User: What chemical problem does this site on an SRPBCC family protein from Actinomycetota pose for a nanobody?

Expert: It mixes greasy helical surfaces and aromatic side chains with charges of both signs. A binder has to cover the nonpolar parts without leaving buried polar groups unpaired. Structures and outcomes here are all computed, with each effect judged from a predicted interface and nothing measured in a lab.

User: These are the sequences, numbered sequentially rather than by an antibody scheme.

Target: MGRVHVRAHGAVPPERFVAALTDFGAGREEIWGNSDPRHLAVHDRGETWAEVTEGSAAGGVWQRLRYDWSVPDEVTLEVLDSNAFGAGSRWTYRVESDGAGGCHVDLTIERVPTTTRGRVLDTLLGLGGGAWFARDLRRSLRRLESASRTPA

Starting nanobody: QVQLVETGGGSVQAGDSLTLSCAASERISSLNALGWYRQVPGKEREPVAALGVDGGNTNYADSVEGRFTISRDNAKNTMYLRMSSLKPEDTAVYYCAAPRMPRRYSYYLYWGQGTQVTVSS

Modelled complex:
Amino acid sequence: MGRVHVRAHGAVPPERFVAALTDFGAGREEIWGNSDPRHLAVHDRGETWAEVTEGSAAGGVWQRLRYDWSVPDEVTLEVLDSNAFGAGSRWTYRVESDGAGGCHVDLTIERVPTTTRGRVLDTLLGLGGGAWFARDLRRSLRRLESASRTPA
Amino acid sequence: QVQLVETGGGSVQAGDSLTLSCAASERISSLNALGWYRQVPGKEREPVAALGVDGGNTNYADSVEGRFTISRDNAKNTMYLRMSSLKPEDTAVYYCAAPRMPRRYSYYLYWGQGTQVTVSS
Repeated sequence: MGRVHVRAHGAVPPERFVAALTDFGAGREEIWGNSDPRHLAVHDRGETWAEVTEGSAAGGVWQRLRYDWSVPDEVTLEVLDSNAFGAGSRWTYRVESDGAGGCHVDLTIERVPTTTRGRVLDTLLGLGGGAWFARDLRRSLRRLESASRTPA
Repeated sequence: QVQLVETGGGSVQAGDSLTLSCAASERISSLNALGWYRQVPGKEREPVAALGVDGGNTNYADSVEGRFTISRDNAKNTMYLRMSSLKPEDTAVYYCAAPRMPRRYSYYLYWGQGTQVTVSS
């Protein structure tokens, strides 16, 4: 079982971060990386939860995820099904105010590999540590900062 | 997409040394890690050695530790597996593998086509 923990800072309030992470509509890919929108499917949703599939269909990892943001300043993504990772695999975002209108984001990623693809990825991702994930999170925060400063 | 190409396989005798190369189509410094795996017909691919790109961390299978060395040359975009004290049990097709992680949960796992290593008694 693999675990990665990263931390980043952003100049947006915690509620803005949570709202952006849980917005599955058009433009999501402009904040949260270059995911192909054709590989995002929303299966069901409620007021503080959603069930989605994210990832590449061809040659890549896909994951069916239960998003839950019923706890203030926290978003969890539980893996329900995947071609790599199974039950117990989770992404946990915890978001705190920095006291000056921004936030600190703690991201924990837990992986329970269930296939050969998952075991290879778990080993390789573990050797790389958290640096790639931290860089990606910081990039997303910078993009969100830019979007928040643009008048409507 | 990442293209990986293994070279350096061949037939050798027990006790010999052999070095495998894995050339990557992207800069190795932009990948998270690289690894060598091997497969005997009828069995699953098994790990041999892996190298974390940022921290230099390595991981070796118990059966090869002390005999095999993984390394990289970023200028040549190439990962190496130096195999010494080869045994007949090391006979397999050797594959290199790399993840490409464009985003948080969206991973690709790329494999080369493999190179045969045969170790005779």

Each round builds on the running best. What about N to K at position 57 in CDR2, which only grazes the target's L127?

Expert: Predicted affinity is much lower, and no reliable pose emerges. A long, charged lysine may sit poorly beside leucine, but the earlier faint contact does not explain so large a loss.

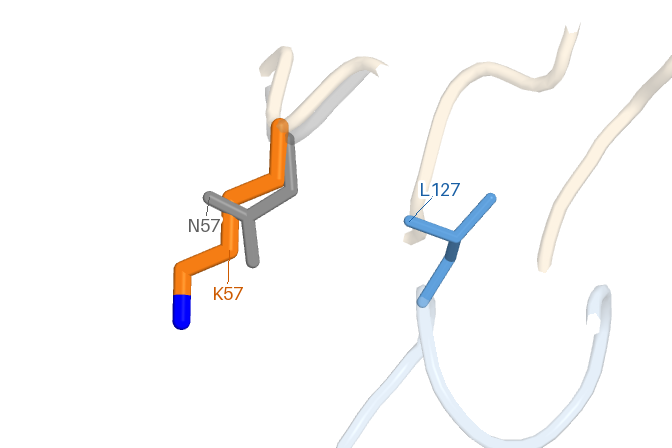
N to K at 57, overlaid on the earlier pose near target L127, with the old side chain gray, the new one orange and target residues blue. Here and below, any dashes link polar atoms that lie close in one sampled model; a bond that most other predictions lack is treated as absent in the text.

User: Now N to T at position 59 with R to V at position 104. N59 rests on target L127; R104, in CDR3, lies against target W32 and W91, near the like-charged R28.

Expert: The modelled interface deteriorates. The pose shifts: T59 hydrogen-bonds to target T123, V104 just brushes target R139, and the binder's E44 loses its salt bridge to target R119. Neither mutation can be blamed separately.

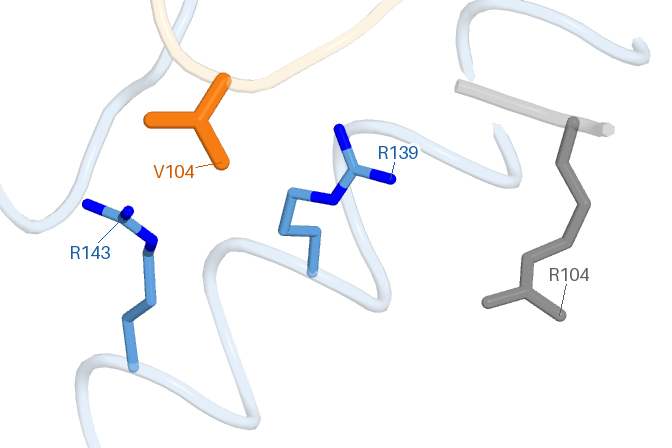
R to V at 104 near target R139 and R143, with the old binder overlaid on the new pose.

User: And Y to T at position 105, where the tyrosine leans on target E54 and W91?

Expert: Predicted affinity is higher, so this becomes the running best. Threonine keeps the W91 contact, hydrogen-bonds to E54 and makes a backbone hydrogen bond to target Q63. The binder's R104 also gains a bond to target Y67. A compact hydroxyl-bearing residue probably fits these strands better.

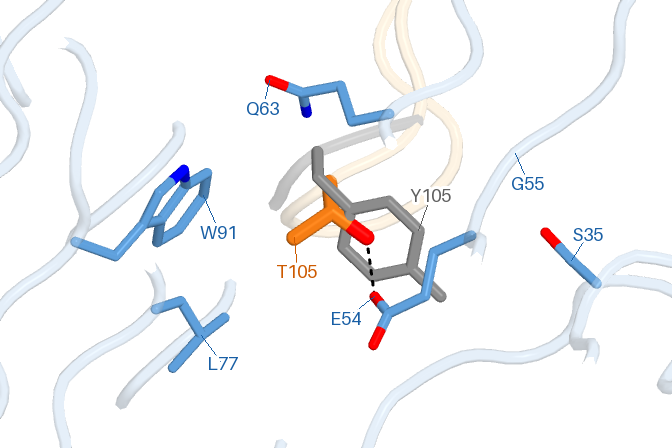
Y to T at 105, with target E54, Q63 and W91.

User: What of G to A at position 52 with S to L at position 106? They barely reach target L127 and G55, respectively.

Expert: The modelled interface improves, and both are carried forward. A52 settles against L127 as the binder's N59 loses that contact, and L106 covers G55. Added nonpolar surface may help, though this round cannot divide the credit.

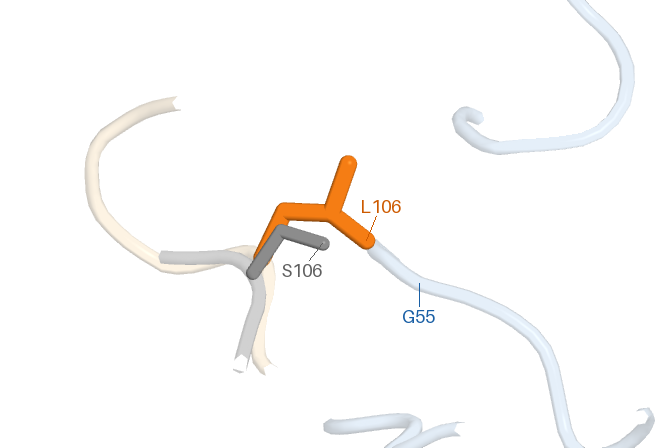
S to L at 106 beside target G55.

User: Next is R to I at position 104. The arginine contacts target W32 and W91 and bonds to Y67, still near R28.

Expert: This gives lower predicted affinity. Isoleucine touches target W91, F133 and D136 but cannot hydrogen-bond to Y67. Arginine's reach and polar tip seem to outweigh any repulsion from R28.

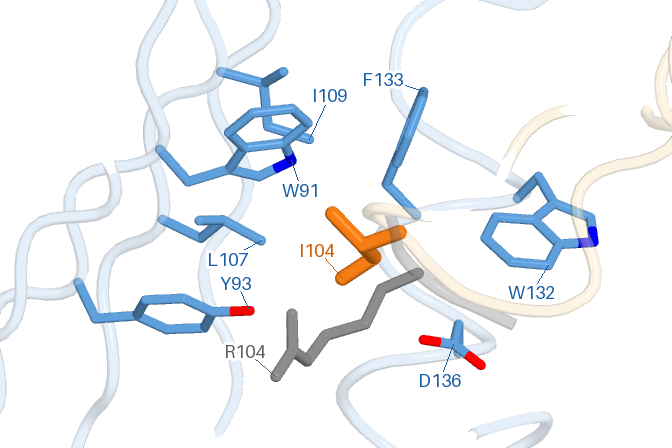
R to I at 104 among target W91, F133 and D136.

User: How about R to G at position 103, which lies against target G33 and N34?

Expert: The modelled interface deteriorates. Glycine hardly meets those residues or target W132. Removing the side chain probably costs packing and may loosen CDR3.

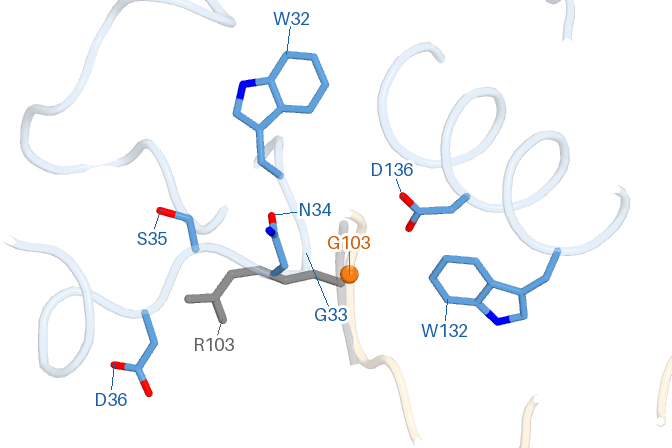
R to G at 103 near target G33, N34 and W132.

User: Suppose L goes back to S at position 106, where leucine covers target G55.

Expert: Predicted affinity is lower. Serine only skims target S56. Since the binder's A52 is still present, this shows that leucine contributes in its own right, probably by covering the exposed backbone at G55.

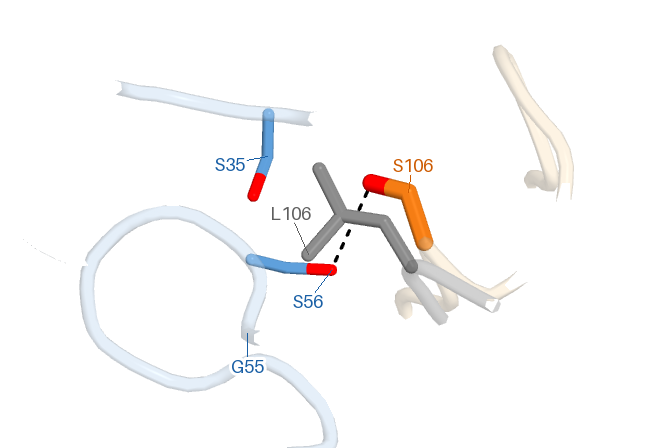
L to S at 106 near target G55 and S56.

User: And Y to T at position 108? This tyrosine hydrogen-bonds to target H39 and rests on target G59 and G60.

Expert: Here the modelled interface deteriorates sharply. Threonine bonds to target S56 but gives up the tyrosine's contacts. A broad ring can lie flat on a glycine-rich loop, which likely explains why the small replacement falls short.

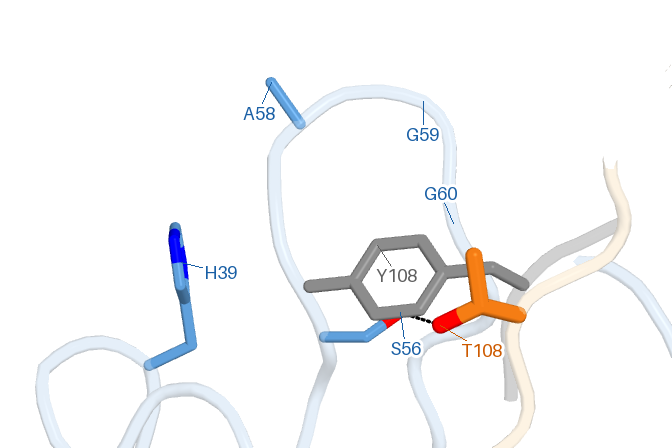
Y to T at 108, with target H39, S56, G59 and G60.

User: What about G to F at the binder's position 35 in CDR1, which scarcely touches target L124?

Expert: Predicted affinity is far lower, and the complex has no dependable pose. There may be no room for a ring, either against the target helix or within the nanobody itself.

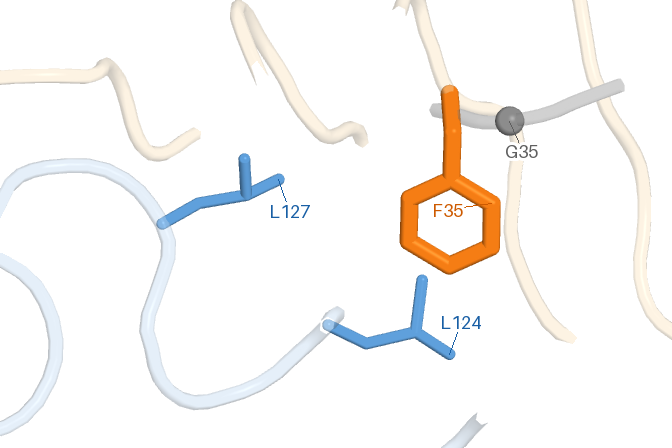
G to F at 35 near target L124 and L127.

User: Now T to A at position 105. Threonine bonds to target E54 and, through the backbone, Q63, and touches W91.

Expert: The modelled interface deteriorates. Alanine holds no consistent target contact. Smallness alone is evidently not enough; threonine's hydroxyl and branched shape probably secure this part of the loop.

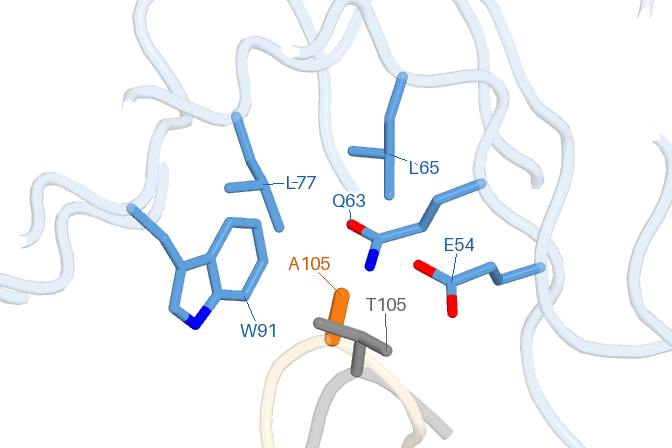
T to A at 105, with target E54, Q63 and W91.

User: What happens with P to L at position 99, where proline sits against target L124 and L125?

Expert: Predicted affinity is higher, making this the running best. Leucine touches the same pair, while the binder's R103 gains a salt bridge to target D136 and a hydrogen bond to the backbone of target I31. Replacing rigid proline may let CDR3 settle more favorably.

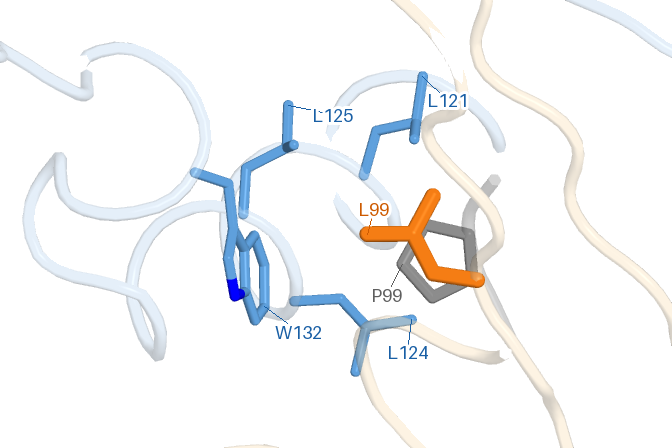
P to L at 99 against target L124 and L125.

User: Consider D to N at position 54 with R to K at position 103. The binder's D54 pairs with target R135. R103 bonds to target I31, D136 and S140, and lies along W32, G33 and R139.

Expert: Together they lower predicted affinity. N54 has no lasting contact, and K103 keeps only G33 while approaching the positive target R143. Both salt bridges disappear, so either mutation could be responsible.

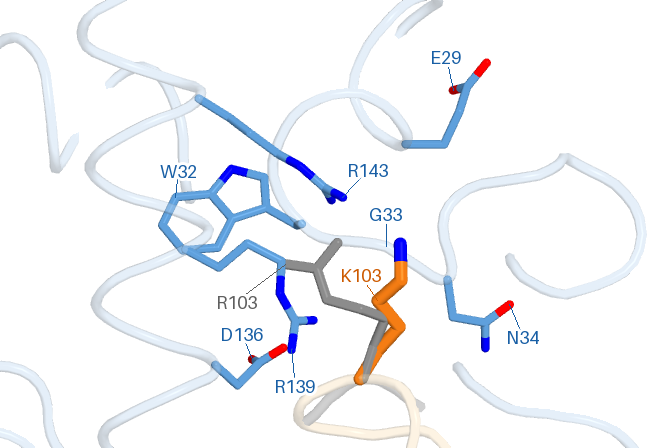
R to K at 103 near target G33, D136, R139 and R143.

User: And N to E at the binder's position 59, now only brushing target L127?

Expert: Predicted affinity is essentially unchanged, and the running best keeps asparagine. Glutamate rests on L127 but gains no charged partner, which may be why it adds little.

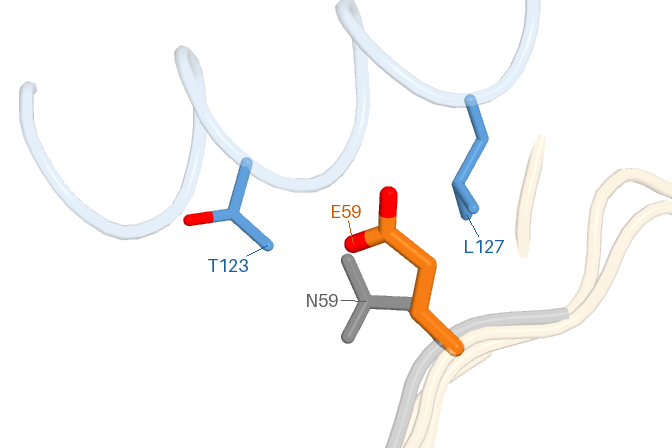
N to E at 59 near target T123 and L127.

User: What about A to I at position 52 with R to F at position 104? A52 touches target L127. R104 now pairs with target E54, bonds to Y67, Y93 and, through the backbone, D136, and touches W91.

Expert: The modelled interface deteriorates. I52 still meets L127. F104 contacts target L21, L77 and Y93 and keeps the D136 bond, but the salt bridge and tyrosine bonds vanish. Binder N57 and Y107 also lose hydrogen bonds. Missing polar partners would fit the earlier results at 104, though I52 may share the blame.

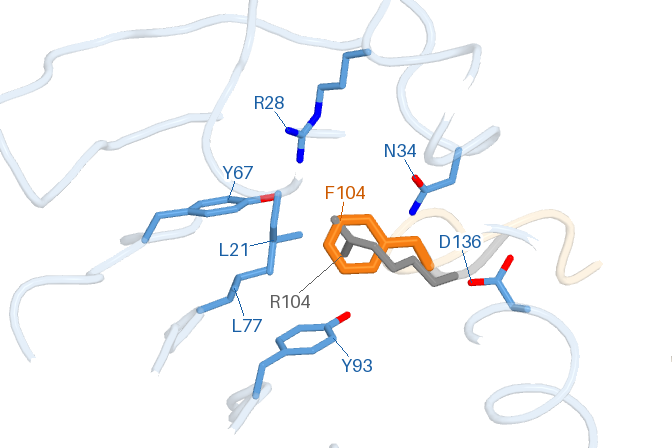
R to F at 104 among target L21, Y67, L77 and Y93.

User: Then Y to N at position 107 with Y to F at position 108? Y107 makes a backbone-to-backbone bond with target V61 and nestles among V61, L121, L125 and F133. Y108 rests on target G60.

Expert: Predicted affinity is much lower. N107 only grazes its surroundings, F108 has no stable contact, and the binder's R103 loses several contacts. Asparagine probably underfills the greasy pocket, but the missing hydroxyl at 108 could matter too.

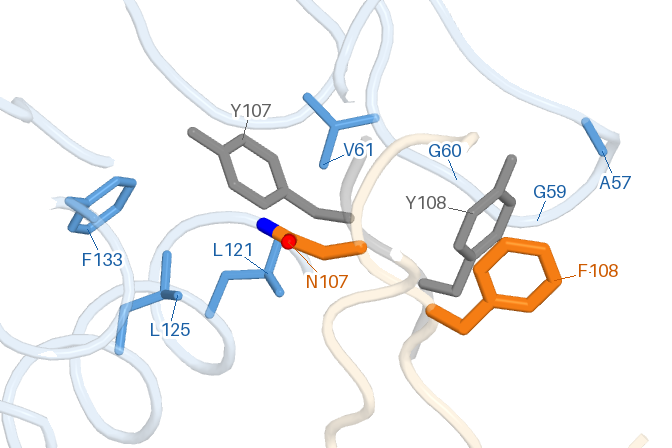
Y to N at 107 and Y to F at 108, with target G60, V61, L121, L125 and F133.

User: And N to W at position 57 with Y to V at position 107? The binder's N57 now bonds to the backbone of target L127, and Y107 occupies that same pocket.

Expert: The modelled interface deteriorates severely, leaving no credible pose. Tryptophan may crowd the helix and valine may leave a cavity, but their effects cannot be separated.

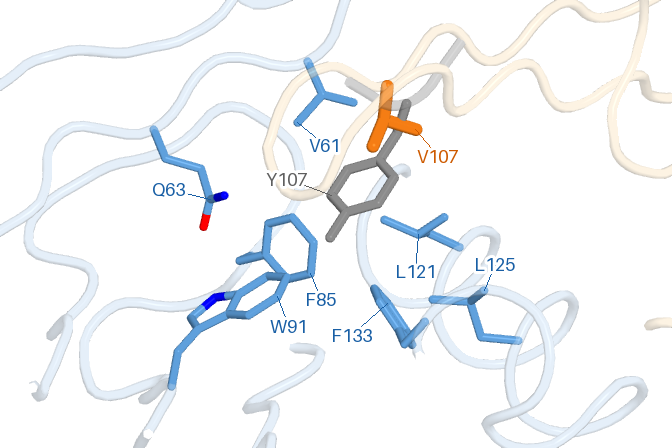
Y to V at 107 among target V61, L121, L125 and F133.

User: Which design comes out best overall?

Expert: The one carrying G to A at 52, P to L at 99, Y to T at 105 and S to L at 106. Its predicted affinity is far higher than the starting design's, and its interface is modelled with confidence.

Final nanobody: QVQLVETGGGSVQAGDSLTLSCAASERISSLNALGWYRQVPGKEREPVAALAVDGGNTNYADSVEGRFTISRDNAKNTMYLRMSSLKPEDTAVYYCAALRMPRRTLYYLYWGQGTQVTVSS

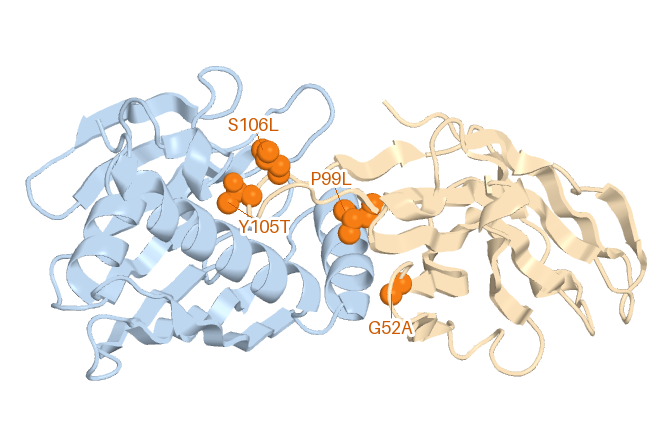
The final complex, with the target pale blue, the binder pale orange and side chains that differ from the start as orange spheres.

User: So what does this target want from a binder?

Expert: The predictions favor a CDR3 that combines nonpolar packing with specific polar bonds. They favor leucine at 99 against target L124 and L125, leucine at 106, which ends up on target H39, and tyrosine at 108 over the glycine-rich loop. Tyrosine at 107 fills the hydrophobic pocket, although it is only replaced alongside other mutations. On the polar side, they favor arginine at 103 for target D136, arginine at 104 for target E54, Y67 and Y93, and threonine at 105 for target E54.

Around this core, binder M101 meets target W132 and F133, while binder Y37, L109 and W111 cover target V120. Binder E44 and D54 pair with target R119 and R135, and A52 and N57 flank target L127.

The predictions argue against bulk at binder position 35, long or large residues at 57, nonpolar replacements at 104, and shrinking the side chains of the final design at 103 or 105 through 108.